Designing an antibody Fv against a glutathione S-transferase

How can a binder grip a surface that is strongly charged in one place and offers little more than bare backbone in another? The site on this glutathione S-transferase, from the BOP clade of grasses, poses that problem: a glutamate-rich loop runs into a strand, near a stretch of alanines and proline. All structures and binding outcomes here are computed predictions, and none is an experimental measurement.

Target sequence: MSSSSTSGSAEPAAAVRVLGSWTSPFVMRVVVALKLKGVEEYELLQETRGKKSELLLRSNPVHKKIPVLLHHGKPLAESLIIVEYIDEVWPASDGAPAILPRDPYCRAVERFWAQYIDDKFPRGTRVLRGTVAGEEPWLKCPPL

Starting Fv, heavy and light chains: VH: QVQLQESGAEVMKPGASVKISCKATGYISNNLVIEWMKQRPGGGLEYIGEISVNSGYAYYNEKFKGKATFTADTSSNTAYMQLSSLTSEDSAVYYCARLVNQRYYWGQGTTLTVSS VL: DIELTQSPATLSVTPGDSVSLSCRASQSVGNTLHWYQQKSHEPPRLLIKYANQLESGIPSRFSGSGSGTDFTLSINSVETEDFGMYFCGQRLAAPRTFGGGTKLEIK

Co-folded model of the target and the binder:
Amino acid sequence: MSSSSTSGSAEPAAAVRVLGSWTSPFVMRVVVALKLKGVEEYELLQETRGKKSELLLRSNPVHKKIPVLLHHGKPLAESLIIVEYIDEVWPASDGAPAILPRDPYCRAVERFWAQYIDDKFPRGTRVLRGTVAGEEPWLKCPPL
Amino acid sequence: QVQLQESGAEVMKPGASVKISCKATGYISNNLVIEWMKQRPGGGLEYIGEISVNSGYAYYNEKFKGKATFTADTSSNTAYMQLSSLTSEDSAVYYCARLVNQRYYWGQGTTLTVSS
Amino acid sequence: DIELTQSPATLSVTPGDSVSLSCRASQSVGNTLHWYQQKSHEPPRLLIKYANQLESGIPSRFSGSGSGTDFTLSINSVETEDFGMYFCGQRLAAPRTFGGGTKLEIK
């Protein structure tokens, strides 16, 4: 067998694939983003706890974590980065709503709070943005 | 209801070209992807490749490069596969397929017979 | 390419028998192995996805097991409607590939 015959690590380039688990809130963030964009022709590749697939390890070798989006055979990791990518690839003009605001400042503010929530709340727990008990966001995007 | 409708059976001479269509109806997503498979009589399935109807982006199995060419018409949600320089080895049933909500849907198949 | 080898090529049984069909991959596909049924003059029908997840509408007499390179499709108490061809397929690596099939036929 030649080494070239094992180069099938990239999946068919037209397909959208997500490495994930239905129990992961970060994976569900990606799935919800895809659904909001009407991108429902994708494959969710199930990862099992404690045994990471070879595809996962190749696709996210730095953190070795799900979710990973495979688009045109190219991997992208980190759920918030993936959501931004989805928002850019399928913009609102394609009949789907925008996920992030267009204004650069408002966009940055939303990203700040999304990261804050992820940093302050452990994996496996879902928390609504800006709903941390007793806190009022000091950094706000003014109404347009 | 997700459905895929393929064009009708074809009888062709060696050396000719043929174009098979696959029209998606029912649920249409913003990233319609049509996969193509070949099945020779009594044989297993071979994956030919796939095309994104919305972008025109196509992937081909190396075995079929030069044989198959994919095109698409976004306005009619239809994918096309052209098979060129036909030989008896191309006689087969050709299926299109889609993956929607983790479920796999197949067209009814297009039978191609190549004989002199 | 990931080669899928199915065995046996033909399995002759009497309705009511229980059977197992094998699919072996040339390299690990994790759990990304699917089973299809195909009756004469019909497109394939998905039976089992991700090695062991029964597709909606498929009878519970069908089950799947295995991971990595060795996979099994089991049919408990074969019914007359179950005769036909069975294929395994993988989607982990491009190009996606299929096994050569197992024909389930009446003895």

Numbering runs sequentially along each chain. Binder residues are marked heavy or light, and all others belong to the target. Each candidate is made from the parent, the best design up to that point, and is compared with it.

1. Problem: Is binding impaired by heavy Y59->L? Solution: No, it is predicted to be preserved. In CDR-H2, the tyrosine rests against target P12 and A13, whereas leucine shifts along the same loop to A13 and A14. Heavy N101 also gains contact with E40. One nonpolar contact seems to substitute for another on this patch of small side chains, and the parent keeps its tyrosine.

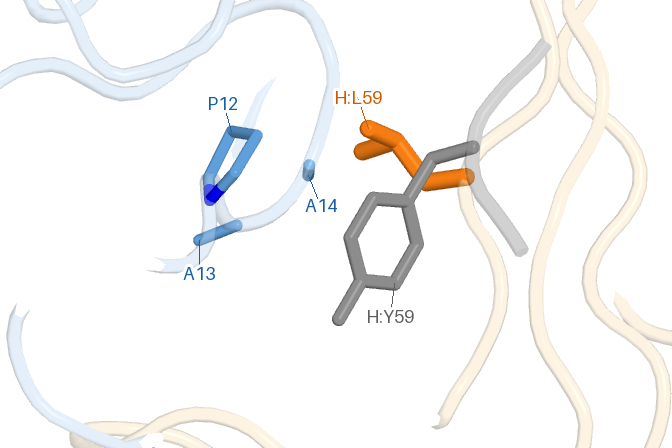
Heavy Y59->L beside target P12, A13 and A14, with the old side chain gray, the new one orange and target residues blue. Dashes in these pictures mark polar contacts in a single prediction; some don't hold up in repeat predictions, and the text doesn't count them.

2. Problem: How do light R91->Y and light L92->R together alter the way the binder recognises the target? Solution: Predicted recognition is about the same. Both CDR-L3 positions keep their backbone hydrogen bonds to target R17. Tyrosine still lies against E43 but cannot make the salt bridge that light R91 does. Next door, arginine trades the leucine's contact with L55 for a salt bridge to E47 and a hydrogen bond to S53. Gains and losses may cancel, though the two effects cannot be separated. Neither mutation is kept.

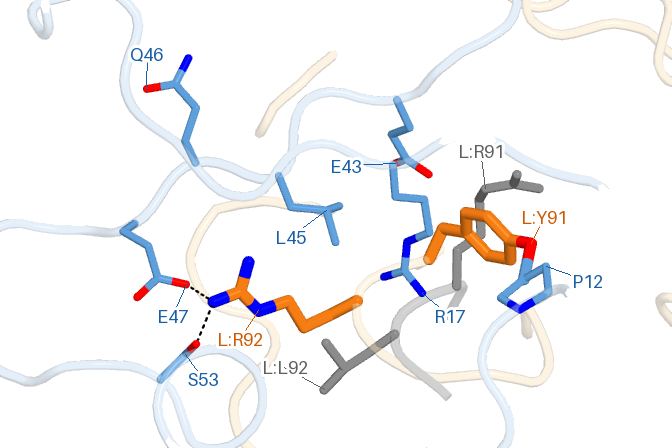
Light R91->Y and L92->R, shown with target residues including R17, E43, E47 and S53.

3. Problem: Does heavy L32->Y make this Fv a weaker binder? Solution: Yes, it is predicted to be weaker. The CDR-H1 leucine only grazes target E41, but its neighbours heavy N31 and V33 both hydrogen-bond to that residue. With tyrosine the complex cannot be modelled reliably, so the new contacts are unknown. Perhaps the larger ring disturbs the loop that positions those neighbours. Leucine stays.

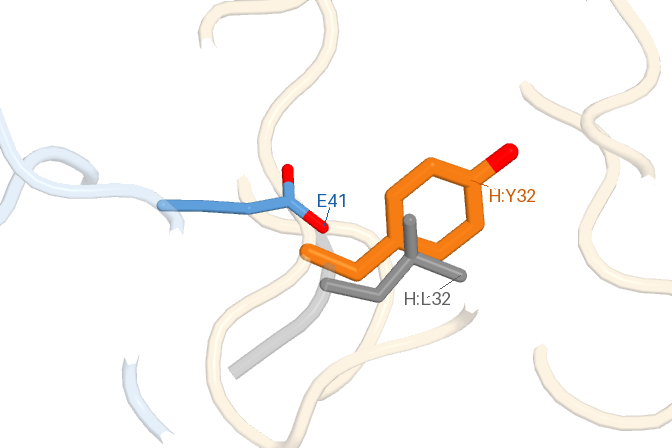
Heavy L32->Y near target E41.

4. Problem: Is heavy Y57->K worth making? Solution: Not for binding, where no real change is expected. The CDR-H2 tyrosine covers target A13, A14 and H72. Lysine retains only the H72 contact, and heavy Y59 also loses touch with A13. That so little follows suggests these alanine contacts contribute only modestly. The parent is unchanged.

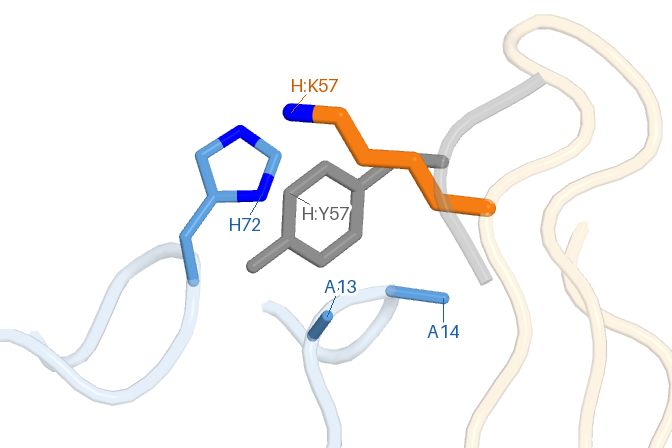
Heavy Y57->K with target A13, A14 and H72.

5. Problem: Would heavy S29->D with light L92->E compromise the binder's hold? Solution: Yes, the predicted hold is far weaker. In the parent, the CDR-H1 serine hydrogen-bonds to target E41, while the CDR-L3 leucine touches L55 and bonds to R17 through its backbone. The candidate has no dependable binding geometry to inspect. Repulsion is a plausible cause, since aspartate would face E41, and glutamate would sit where arginine reaches E47 in candidate 2. Either mutation or both could be responsible, and both are dropped.

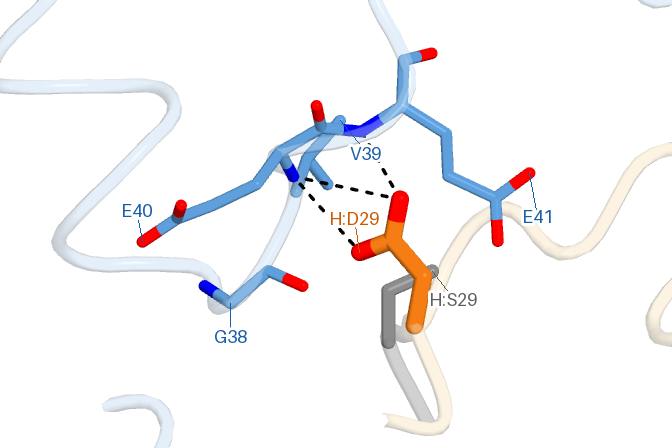
Heavy S29->D beside the target loop from G38 to E41.

6. Problem: Is binding impaired by heavy V100->L? Solution: Not at all; the prediction is that it is enhanced. In CDR-H3, valine touches only target E41, while leucine spans both E40 and E41. Heavy N101 also settles against E40, although heavy Y59 loses A13. A glutamate has nonpolar methylene groups behind its charged tip, and leucine's extra reach probably lets it cover these on both residues. This candidate becomes the parent.

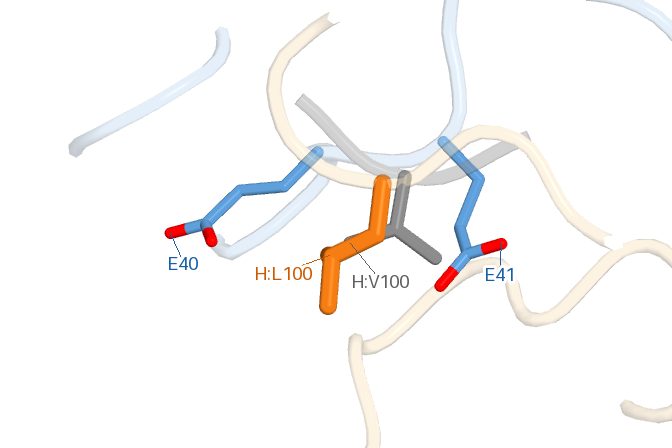
Heavy V100->L against target E40 and E41.

7. Problem: How do heavy L32->R and heavy N101->G together alter recognition? Solution: Predicted recognition worsens greatly. In the parent, heavy L32 sits at the edge of target E41, and heavy N101 in CDR-H3 holds E40 through close contact and hydrogen bonds, one of them backbone to backbone. The candidate's placement is too uncertain to read. Glycine removes a side chain and may loosen CDR-H3, while arginine, like the earlier tyrosine, may fit poorly at heavy 32. The pair does not reveal which matters more, and neither is kept.

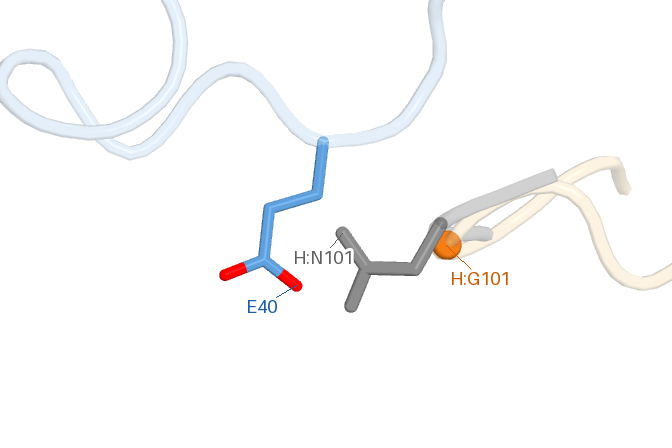
Heavy N101->G next to target E40.

8. Problem: Does light A94->V make this Fv a weaker binder? Solution: No, it is predicted to be a stronger one. The CDR-L3 alanine lies against target E11 and P12, whereas valine only brushes A13 and R17, so its own contacts do not explain the gain. Elsewhere, light R96 forms a salt bridge with E43, at the price of approaching the like-charged R17. Light Y50 gains contact with L44, and heavy Q102 loses its hydrogen bond to the L44 backbone. The benefit may come from this resettling of the interface. Valine is carried into the new parent.

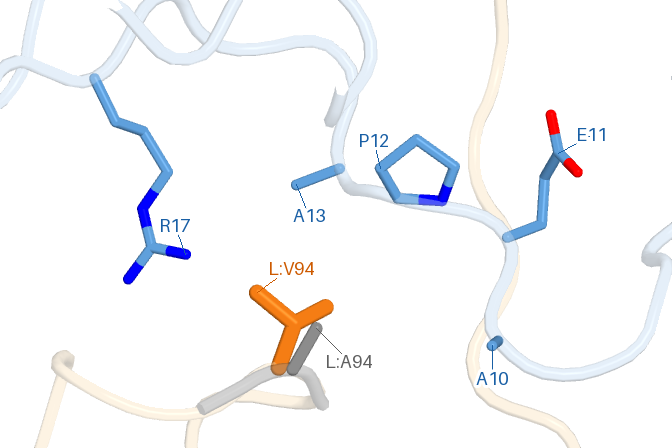
Light A94->V with target A10 to A13 and R17.

9. Problem: Is heavy N31->G worth making? Solution: Probably not; binding is predicted to fall steeply. This CDR-H1 asparagine nestles against target V39 and E41 and hydrogen-bonds to the backbone of E40 and E41. Glycine makes only glancing contact with G38, V39 and E41, and a new hydrogen bond from heavy N101 to K35 does not compensate. A compact amide appears well suited to this exposed backbone, and glycine's flexibility may add to the cost. Asparagine stays.

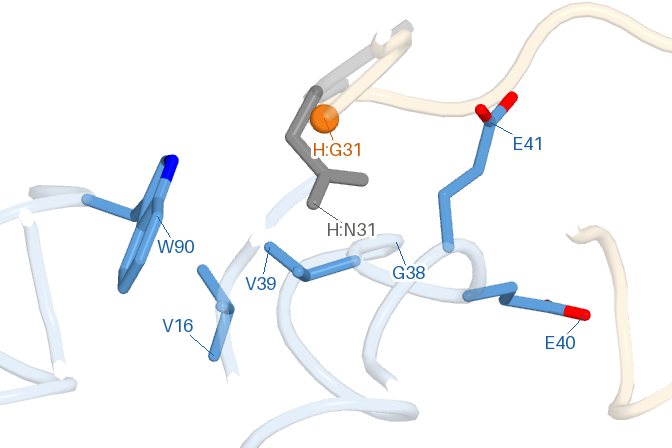
Heavy N31->G beside target G38 to E41, with V16 and W90 also drawn.

10. Problem: Would heavy S55->D with heavy A58->T compromise the hold? Solution: Unlikely; the modelled hold tightens. Neither original CDR-H2 residue makes steady contact with the target. Aspartate now hydrogen-bonds to H72, and threonine skims S4, S5, A13 and A14. Heavy S52 gains contact with A14, while heavy E50 loses its contact with A13 and its bond to the A14 backbone. A carboxylate is a good partner for histidine, which offers one likely explanation, but neither mutation is tested alone. Both pass into the new parent.

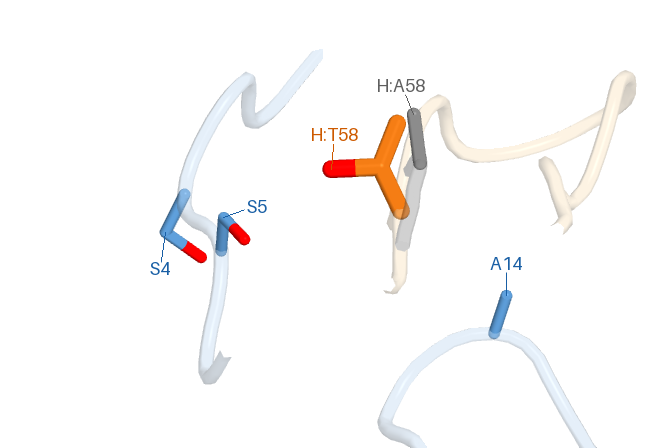
Heavy A58->T near target S4, S5 and A14.

11. Problem: Is binding impaired by light V94->F? Solution: Yes, it is predicted to be impaired. In the current parent, valine rests on target P12, and phenylalanine touches both P12 and R17. However, heavy E50 moves from A14 to P12 and loses its hydrogen bond to the A15 backbone, and heavy S52 loses A14. Hydrogen bonds gained by heavy N101 and Q102 do not make up the difference. The ring may push the target loop away from CDR-H2, with valine adding bulk that the site can still accommodate. Valine stays.

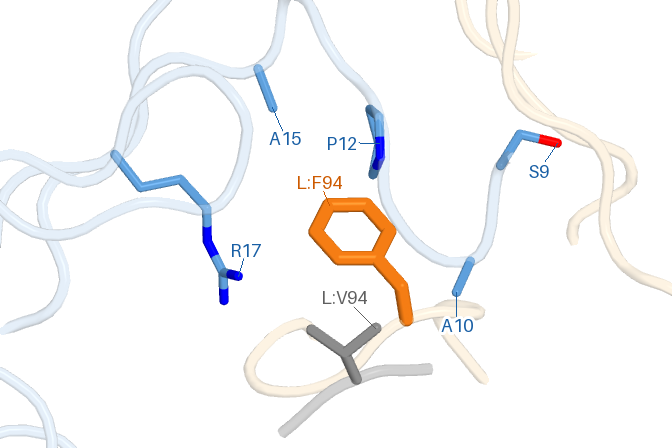
Light V94->F with target residues including P12, A15 and R17.

12. Problem: How does heavy L100->F alter recognition? Solution: Predicted recognition worsens. Leucine touches both target E40 and E41, but phenylalanine reaches only E40. Heavy N101 also loses its close contact with E40, while light V94 picks up A10. A flat, rigid ring seems less able than leucine to lie across both glutamates, so the parent keeps leucine.

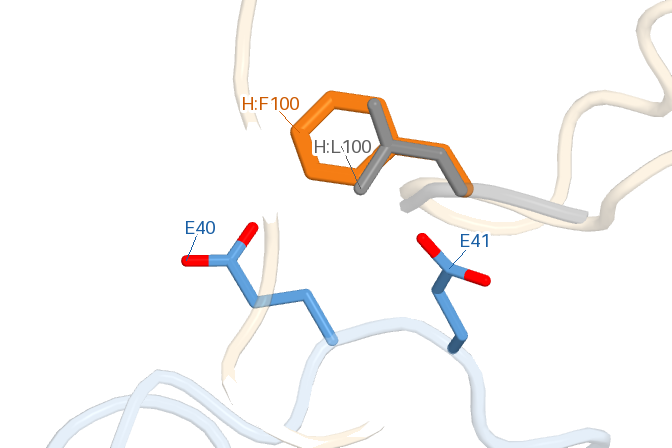
Heavy L100->F against target E40 and E41.

13. Problem: Does heavy V33->S make this Fv a weaker binder? Solution: Yes, weaker binding is expected. The hydrogen bond from this CDR-H1 backbone to target E41 survives, so the direct contact does not explain the decline. Farther off, heavy S52 loses A14 and light V94 loses P12, although heavy Y59 regains A13. Valine's nonpolar bulk may support the surrounding loops in a way that small, polar serine cannot. Valine is retained.

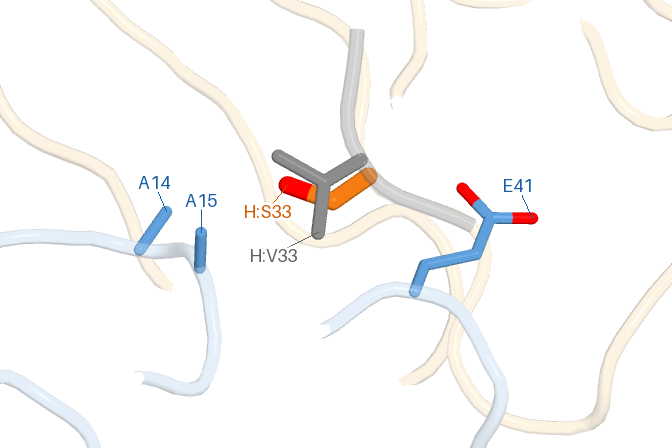
Heavy V33->S with target A14, A15 and E41.

14. Problem: Is heavy L100->V, a return to the starting residue, worth making? Solution: Probably not; a drop in binding is predicted. Valine again touches target E41 alone, and heavy N101 no longer rests against E40. Heavy S52 loses A14 and light N31 loses a hydrogen bond to Q46, while heavy V33 and E50 gain contacts along A13 to A15. The result agrees with candidate 6 and supports the idea that covering both glutamates matters. Leucine stays.

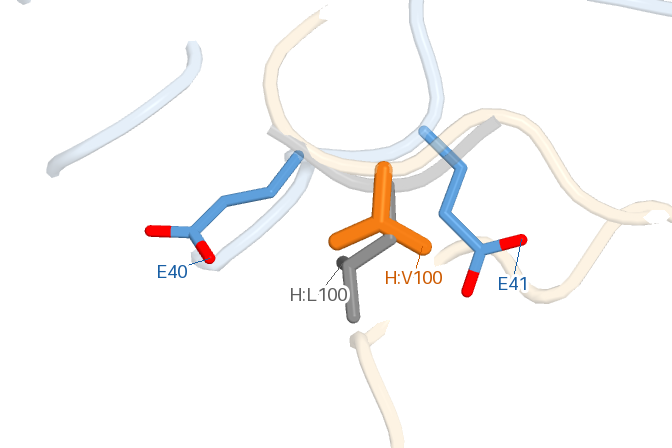
Heavy L100->V beside target E40 and E41.

The best design overall is candidate 10, which carries heavy S55->D, heavy A58->T, heavy V100->L and light A94->V. It is predicted to bind far better than the starting Fv, and its interface is modelled with confidence.

Final Fv: VH: QVQLQESGAEVMKPGASVKISCKATGYISNNLVIEWMKQRPGGGLEYIGEISVNDGYTYYNEKFKGKATFTADTSSNTAYMQLSSLTSEDSAVYYCARLLNQRYYWGQGTTLTVSS VL: DIELTQSPATLSVTPGDSVSLSCRASQSVGNTLHWYQQKSHEPPRLLIKYANQLESGIPSRFSGSGSGTDFTLSINSVETEDFGMYFCGQRLAVPRTFGGGTKLEIK

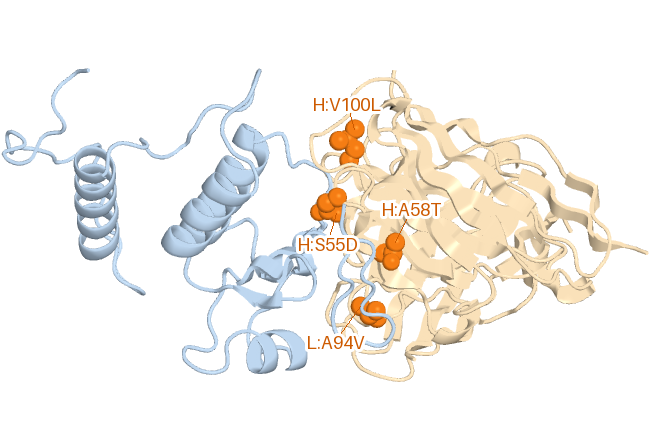
The whole final complex, with the target pale blue, the binder pale orange and the side chains that differ from the start as orange spheres.

What does this target want from a binder? The predictions favor a close fit around target E40 and E41. Heavy N31 supplies an amide for their backbone, and heavy L100 spans both residues where valine and phenylalanine each reach only one. Heavy Y27, S29 and N101 add hydrogen bonds, and heavy R98 pairs with E41. Along the strand, light R91 and R96 meet E43 with positive charge, though light R91 can be exchanged when light 92 becomes arginine.

Near P12 to A15, the predictions favor moderate nonpolar bulk, with valine at light 94 and heavy 33, while heavy 57 and 59 each tolerate a substitution. Aspartate at heavy 55, facing H72, is favored together with threonine at heavy 58. They disfavor glycine at heavy 31, serine at heavy 33, and the aromatic rings tried at heavy 32, heavy 100 and light 94. Two pairs are also best avoided: acids at heavy 29 and light 92, and arginine at heavy 32 with glycine at heavy 101.